Reshaping an antibody's interface with a YbaB/EbfC family protein

The target is a YbaB/EbfC family nucleoid-associated protein from Micromonosporaceae. The site, approached here by an antibody Fv, combines a helical face with neighboring strands and loops.

Target sequence: MATATDAMSDRIQELRVTVADGNGLVEVTIDSVGALVDLRLGQRVQRVAPDVVARTIMTTIALAKRQLADHAQEIIGDTLGTDSPAARAIAERVGQQLRDADPAAGDQGEQYGR

Starting antibody: VH: QVQLQESGPGLVKPSETLSLTCTVSGGSISIYYWSWIRQPPGKGLEWIGYINSGGLANYNPSLKSRVTISVDTSKKQFSLKLSSVTAADTAVYYCARLNNYTDSFAFDIWGQGTMVTVSS VL: QSALTQPASVSGSPGQSITISCTGTSSDVEDLDYVSWYQQHPGKAPKFMIYDVSKRASGVSNRFSGSKSGNTASLTISGLQAEDEADYYCSSKLPLTLIAFGGGTKLTVL

The two are predicted to dock like this:
């Protein structure tokens, strides 16, 4: 039990994801705590307004963090079972940690008041 | 445990659109990239493109003008459309899972492939 | 023209070691560190063998090993067996998350 939990924690801590924007502008790599560990720009950025490049970077980072949270949830479910209350609680905490590390995702115009 | 299966017509006429579907079973489609790769008879593998469950796609630049990949998460399927086909598009078409996380960036699960012939 | 170059064929005798190379036509291979290898027998789908340059897929014999030096990745098969006769493909991540395959190498076991 403790050894499986230690292995799960190690897998999640080592987790990284690389995402491109699909339009030849941006590629980002995010680590398990939501830090941007690599950023690459394509040559097409020279033909696009700087505001568009900046928005694309922020959007791609948000997508990468979401994908990383989803993958961490799968690792937790594989280790502890998808119906385990402990697995759901851990997955919720990890997902929130990644969202808390992404202010752009929280600032995307929360619209629940409508 | 995860399995991929290609389906679609084996014969397509020149200038028409090649359309294939890949069904994902035994696992989730919500993460990873879902990819199409082809192999003309007697030749090598050529990456066509991939898509994630949110619809973010990336394509081989040499094919990008003719290719569309789409995903239907409710059916656990993703598809390939290749327009304006010629005899050069005759190939075995594979769907494959691309693991874009951490130590991988590799096609770790493959379908069995389906032959598509472009002929009058 | 593939971004990754492989020899068209290599050959060896049973029990020997052979190496198949995969060379980037730019510095992209070295920057990516995500080289993978696939084995394909005639009429079959490719089989996932090696990822991240040197890590073996589950169930793959330790006779298969991968390495990289500069912009050239290598697949080494030791203790060559008749069943190893197949086509071998390398693949690499390119910038902006594009993908390339090498042209493939036919391994003949003499």
């Amino acid at each position: 039990m403790a050894t499986a939990t230690d292995a799960m924690s190690d897998r999640i801590q080592e987790l990284r994801v690389t995402v491109a924007d699909g339009n030849g502008l941006v590629e980002v790599t995010i680590d398990s705590v939501g830090a941007l560990v690599d950023l690459r720009l394509g040559q097409r950025v020279q033909r696009v307004a700087p505001d568009v490049v900046a928005r694309t970077i922020m959007t791609t980072i948000a997508l990468a963090k979401r994908q990383l949270a989803d993958h961490a949830q799968e690792i937790i479910g594989d280790t502890l079972g998808t119906d385990s209350p402990a697995a759901r609680a851990i997955a919720e905490r990890v997902g929130q940690q990644l969202r808390d590390a992404d202010p752009a995702a929280g600032d995307q115009g929360e619209q629940y008041g409508r | 445990q995860v399995q991929l299966q290609e389906s679609g017509p084996g014969l397509v006429k020149p200038s028409e659109t090649l359309s294939l579907t890949c069904t994902v079973s035994g696992g989730s489609i919500s993460i990873y990239y879902w990819s199409w790769i082809r192999q003309p008879p007697g030749k090598g593998l050529e990456w066509i493109g991939y898509i994630n469950s949110g619809g973010l796609a990336n394509y081989n630049p040499s094919l990008k003008s003719r290719v569309t990949i789409s995903v239907d998460t409710s059916k656990k399927q993703f598809s390939l459309k290749l327009s304006s086909v010629t005899a050069a598009d005759t190939a075995v078409y594979y769907c494959a899972r691309l693991n874009n996380y951490t130590d991988s960036f590799a096609f770790d699960i493959w379908g069995q492939g389906t032959m598509v012939t472009v002929s009058s | 023209q593939s971004a990754l170059t492989q020899p068209a064929s290599v050959s060896g005798s049973p029990g020997q070691s052979i190496t198949i190379s995969c060379t980037g036509t730019s510095s992209d291979v070295e920057d990516l560190d995500y080289v993978s290898w696939y084995q394909q027998h005639p009429g079959k789908a490719p089989k996932f063998m090696i990822y991240d340059v040197s890590k073996r897929a589950s169930g793959v014999s330790n006779r298969f090993s991968g390495s990289k030096s500069g912009n050239t990745a290598s697949l080494t098969i030791s203790g060559l067996q008749a069943e190893d006769e197949a086509d071998y493909y390398c693949s690499s991540k390119l910038p902006l998350t594009l993908i390339a395959f090498g042209g493939g190498t036919k391994l003949t076991v003499l």

All structures and outcomes here are computed, with nothing measured in a lab. Residues are numbered sequentially along each chain.

At the start, heavy-chain Ile31, Tyr32 and Tyr101 gather around target His71 on a helix, while heavy-chain Asn100 and Thr102 hydrogen-bond to the target backbone at Thr18 and Arg16. Light-chain Lys93, Leu96 and Thr97 converge on target Glu27 in a strand.

The first variant carries light-chain p.Leu94Gln in CDR-L3, where the leucine only grazes target Glu27. When this swap is introduced, the complex is predicted to be about as tight as before. Glutamine also just brushes Glu27, and light-chain Leu96 loses its backbone hydrogen bond to that residue. The side chain seems too peripheral for this change to matter, and leucine stays.

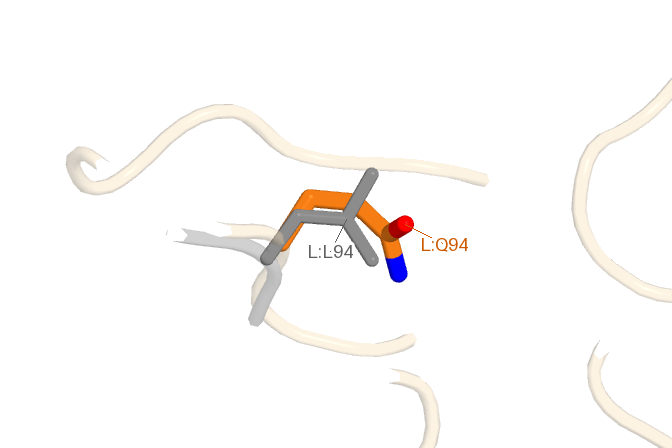
Light-chain p.Leu94Gln is shown with the old side chain gray and the new one orange; target residues, blue in close-ups, are too distant to appear here. These views use one predicted model apiece and draw its polar contacts as dashes; the description keeps to bonds found in a majority of the models.

Next comes heavy-chain p.Asn99Tyr, at a CDR-H3 asparagine with no consistent target contact. Per the model, the swap probably enhances recognition of the target. The tyrosine hydrogen-bonds to target Arg11 and His71 and rests against His71. Heavy-chain Tyr32 trades its His71 contact for a hydrogen bond to target Glu74, and heavy-chain Tyr33 now touches and hydrogen-bonds to target Gln67. The longer side chain likely spans a gap that asparagine cannot. This becomes the best design so far.

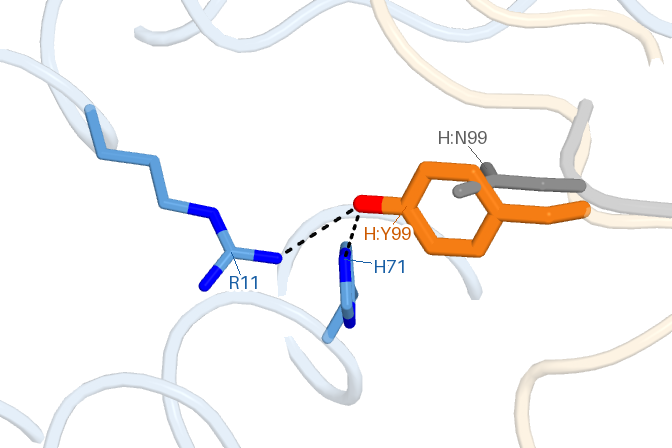
Heavy-chain p.Asn99Tyr is shown with target Arg11 and His71.

Heavy-chain p.Tyr101Thr replaces a CDR-H3 ring that lies against target Val17 and His71. Given this swap, the variant is expected to fall far short of the best design so far in binding. The antibody cannot be placed reliably on the target, so there are no new contacts to read. A small, polar threonine presumably cannot cover the surface that the ring does. Tyrosine stays.

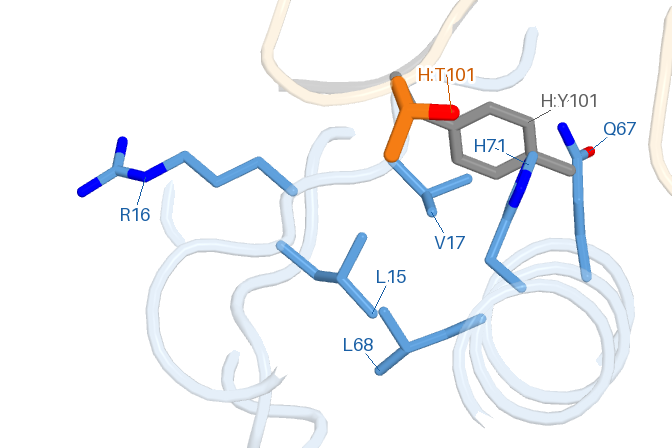
Heavy-chain p.Tyr101Thr is shown with target residues including Val17, Leu68 and His71.

Next door, heavy-chain p.Thr102Asn changes a residue that hydrogen-bonds to the backbone of target Arg16 through both its main chain and its side chain. With asparagine introduced, the predicted complex is weaker. Both bonds persist, the asparagine touches target Leu15, and heavy-chain Phe105 meets target Thr18, but heavy-chain Tyr99 loses its bond to target Arg11. That loss may outweigh the added packing, and the swap is dropped.

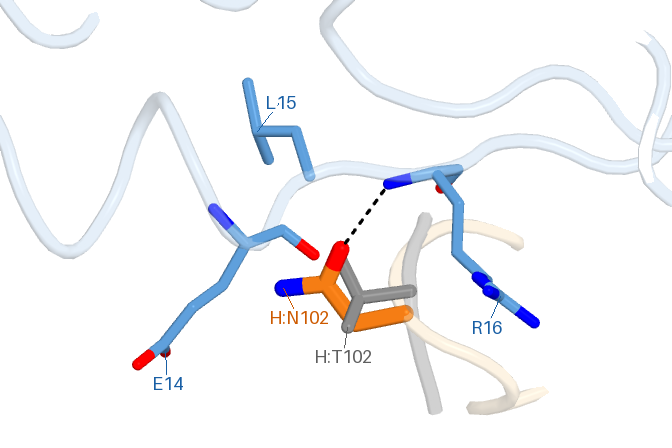
Heavy-chain p.Thr102Asn is shown with target Glu14, Leu15 and Arg16.

Heavy-chain p.Tyr101Asn returns to the ring beside target Val17 and His71. According to the model, it probably impairs recognition severely. No trustworthy arrangement of the complex emerges. A short amide is likely a poor substitute for a broad, largely nonpolar surface, and the variant is set aside.

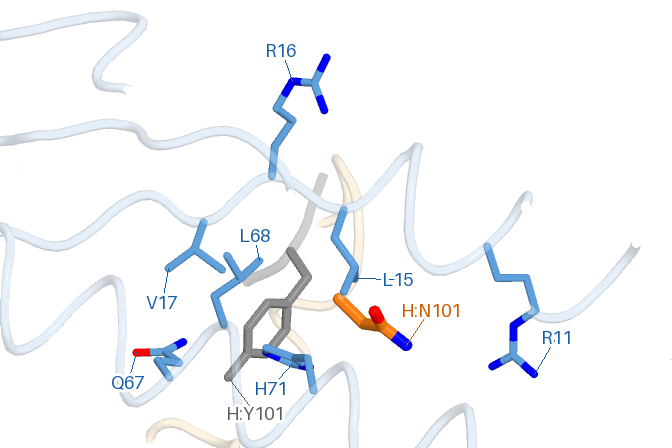
Heavy-chain p.Tyr101Asn is shown with target residues including Arg11, Val17 and His71.

Heavy-chain p.Tyr101Phe removes only the hydroxyl from that same ring. Given this swap, the variant is expected to roughly equal the best design so far in binding. Phenylalanine keeps the contacts with target Val17 and His71 and adds Gln67. Hydrogen bonds to Gln67 shift from heavy-chain Tyr33 and Asn52 to heavy-chain Asn100 and the Ile31 backbone. Heavy-chain Tyr32 regains target His71, while light-chain Thr97 loses its side-chain bond to target Glu27. The ring appears to matter and the hydroxyl to be dispensable, but without a gain, tyrosine is retained.

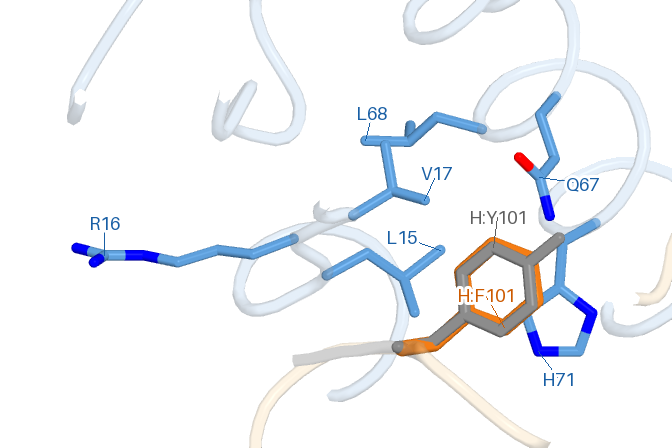
Heavy-chain p.Tyr101Phe is shown with target residues including Val17, Gln67 and His71.

The next variant pairs heavy-chain p.Tyr33Phe in CDR-H1 with light-chain p.Asp33Gly in CDR-L1. The tyrosine touches and hydrogen-bonds to target Gln67, while the aspartate only skims target Arg40. When both swaps are introduced, the complex is predicted to be much weaker, and its geometry is uncertain. Losing the hydroxyl, removing a negative charge near arginine or loosening a loop with glycine could each contribute, but their effects cannot be separated. Neither swap is kept.

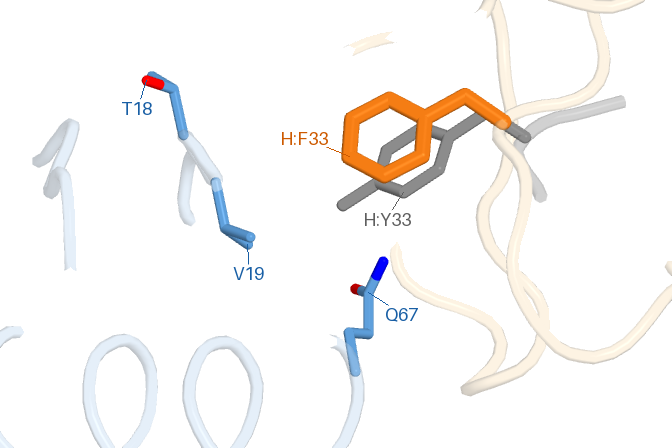
Heavy-chain p.Tyr33Phe is shown with target Thr18, Val19 and Gln67.

Heavy-chain p.Ile31Tyr alters a CDR-H1 residue nestled against target Asp70, His71 and Glu74. Per the model, it probably impairs recognition. The tyrosine keeps Asp70 and Glu74 but loses His71, which heavy-chain Tyr32 now touches. Compact, branched isoleucine seems to fit this helical surface better than a long, flat ring, and it remains.

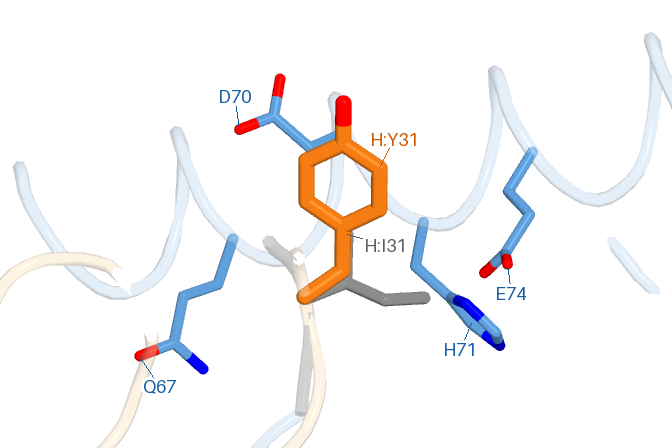
Heavy-chain p.Ile31Tyr is shown with target Gln67, Asp70, His71 and Glu74.

Heavy-chain p.Tyr101Pro puts a small, rigid residue in place of the ring that meets target Val17 and His71. This variant is expected to fall short of the best design so far in binding. Proline retains only His71. Heavy-chain Asp103 and Phe105 pick up target Thr18, but heavy-chain Tyr99 lets go of target Arg11 and His71. Proline may preserve some nonpolar packing while bending the loop away from other contacts. It is not carried forward.

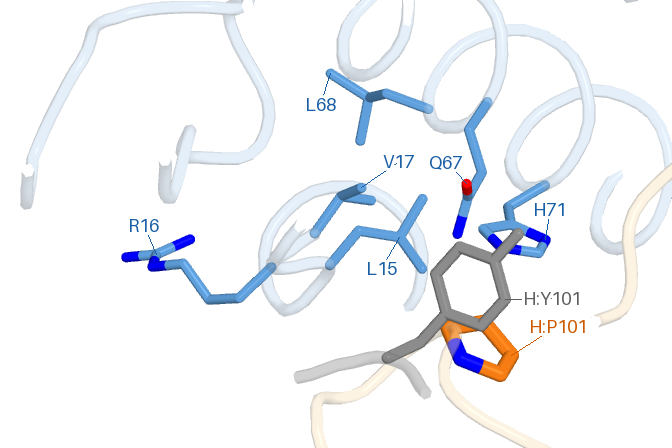
Heavy-chain p.Tyr101Pro is shown with target residues including Leu15, Val17 and His71.

Heavy-chain p.Tyr101Gln offers the same two target residues, Val17 and His71, a flexible amide. Once it is introduced, the modelled complex is far weaker. Glutamine makes only glancing contact with target Arg16 and His71. Heavy-chain Ile31 slips off His71, and heavy-chain Asn52 and Tyr99 lose their bonds to target Gln67 and Arg11, respectively. Length apparently cannot replace aromatic packing, which may also steady nearby contacts. Tyrosine again stays.

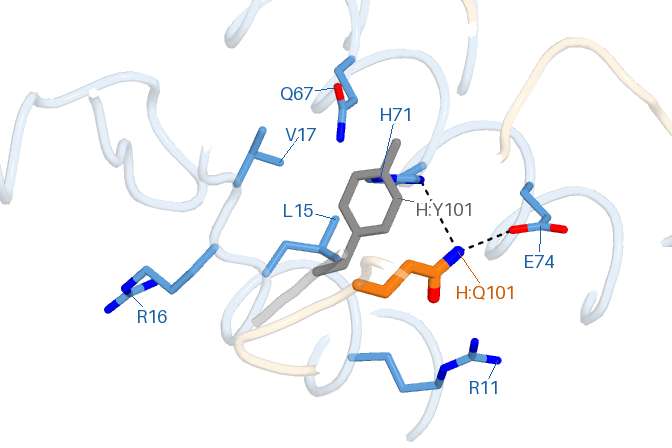
Heavy-chain p.Tyr101Gln is shown with target residues including Arg16, Val17 and His71.

Heavy-chain p.Tyr32Leu and p.Tyr33Phe arrive together in CDR-H1, where the first tyrosine hydrogen-bonds to target Glu74 and the second bonds to and leans on target Gln67. The model suggests that the pair greatly impairs recognition, and it finds no dependable placement. Neither new side chain can form those bonds, which is a plausible cause. The phenylalanine also features in the earlier pair, but it is never tested alone, so its share is unknown. Both swaps are discarded.

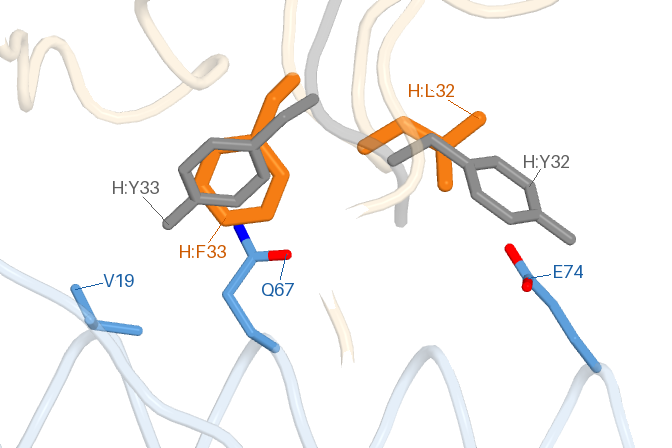
Heavy-chain p.Tyr32Leu and p.Tyr33Phe are shown with target Val19, Gln67 and Glu74.

Another variant combines heavy-chain p.Gly54Glu in CDR-H2 with heavy-chain p.Phe107Leu in CDR-H3. Neither original residue has a lasting contact with the target. Given these swaps, the variant is expected to surpass the best design so far in binding. The glutamate forms a salt bridge with target Arg66, the leucine stays out of regular contact, and heavy-chain Tyr101 gains packing against target Leu68. The charge pair is the most visible explanation, though leucine could help indirectly by adjusting its loop. Both swaps are carried forward.

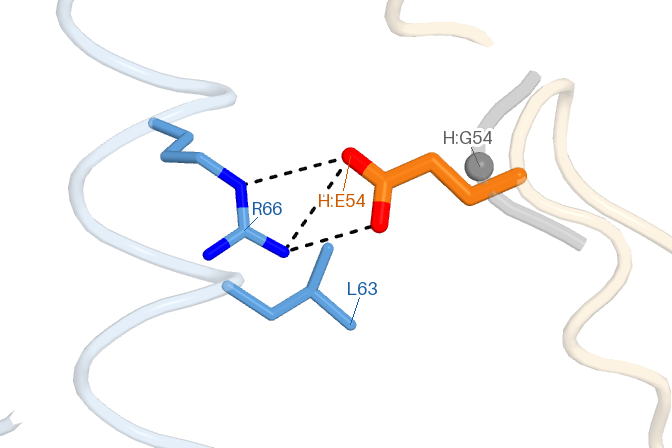
Heavy-chain p.Gly54Glu is shown with target Leu63 and Arg66.

Light-chain p.Thr97Ser trims a methyl group from a CDR-L3 residue whose backbone and hydroxyl both hydrogen-bond to target Glu27. When serine is introduced, the predicted complex is tighter. It makes the same bonds, so the contacts do not explain the gain. Serine joins the best design so far.

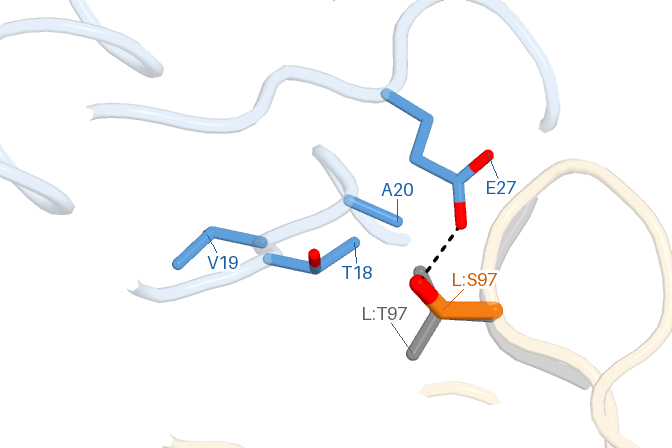
Light-chain p.Thr97Ser is shown with target Thr18, Val19, Ala20 and Glu27.

Light-chain p.Ser97His then exchanges the hydroxyl that bonds to target Glu27 for an imidazole ring. Per the model, this probably impairs recognition sharply. Histidine presses against target Thr18, Val19, Ala20 and Glu27 and bonds to the Thr18 backbone, while heavy-chain Leu56 reaches Ala20. The backbone bond to Glu27 survives, but the side-chain bond goes, and heavy-chain Tyr33 and Asn52 lose their hold on target Gln67. The added bulk may shift the antibody, gaining local contacts at the expense of more valuable ones. Serine stays.

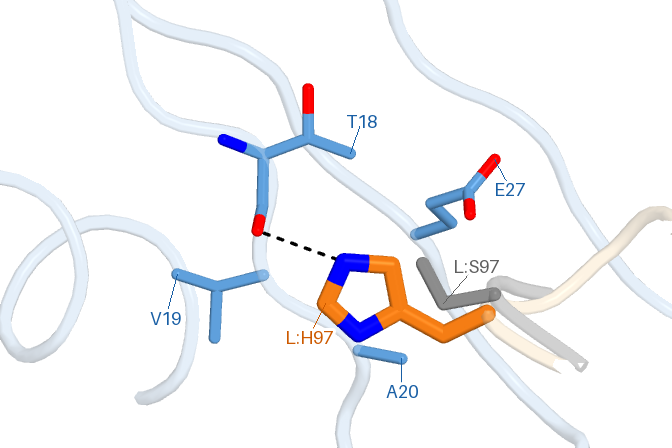
Light-chain p.Ser97His is shown with target Thr18, Val19, Ala20 and Glu27.

The best design overall carries heavy-chain p.Gly54Glu, p.Asn99Tyr and p.Phe107Leu with light-chain p.Thr97Ser. It is predicted to bind far better than the starting antibody, and its interface is modelled with confidence.

Final antibody: VH: QVQLQESGPGLVKPSETLSLTCTVSGGSISIYYWSWIRQPPGKGLEWIGYINSEGLANYNPSLKSRVTISVDTSKKQFSLKLSSVTAADTAVYYCARLYNYTDSFALDIWGQGTMVTVSS VL: QSALTQPASVSGSPGQSITISCTGTSSDVEDLDYVSWYQQHPGKAPKFMIYDVSKRASGVSNRFSGSKSGNTASLTISGLQAEDEADYYCSSKLPLSLIAFGGGTKLTVL

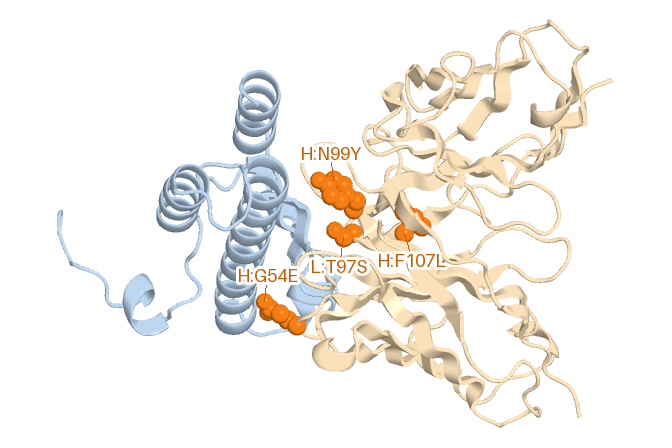
The whole final complex is shown with the target pale blue, the antibody pale orange and the side chains that differ from the start as orange spheres.

For this target, the predictions favor aromatic packing around its His71: tyrosine at heavy-chain 99, which also reaches target Arg11, and tyrosine or phenylalanine at heavy-chain 101. Along the same helix, they favor isoleucine at heavy-chain 31 and, on evidence from paired swaps only, tyrosines at 32 and 33 to hydrogen-bond with target Glu74 and Gln67. Glutamate at heavy-chain 54, facing target Arg66, is favored in combination with leucine at heavy-chain 107. Small hydroxyl side chains suit the loop and strand: threonine at heavy-chain 102 for the target's Arg16 backbone, and serine at light-chain 97, which holds target Glu27 alongside light-chain Lys93 and Leu96.

The predictions argue against nonaromatic polar residues or proline at heavy-chain 101, tyrosine at heavy-chain 31, asparagine at heavy-chain 102 and histidine at light-chain 97. They also suggest judging each swap across the whole interface, since a side chain can gain contacts of its own while costing others elsewhere.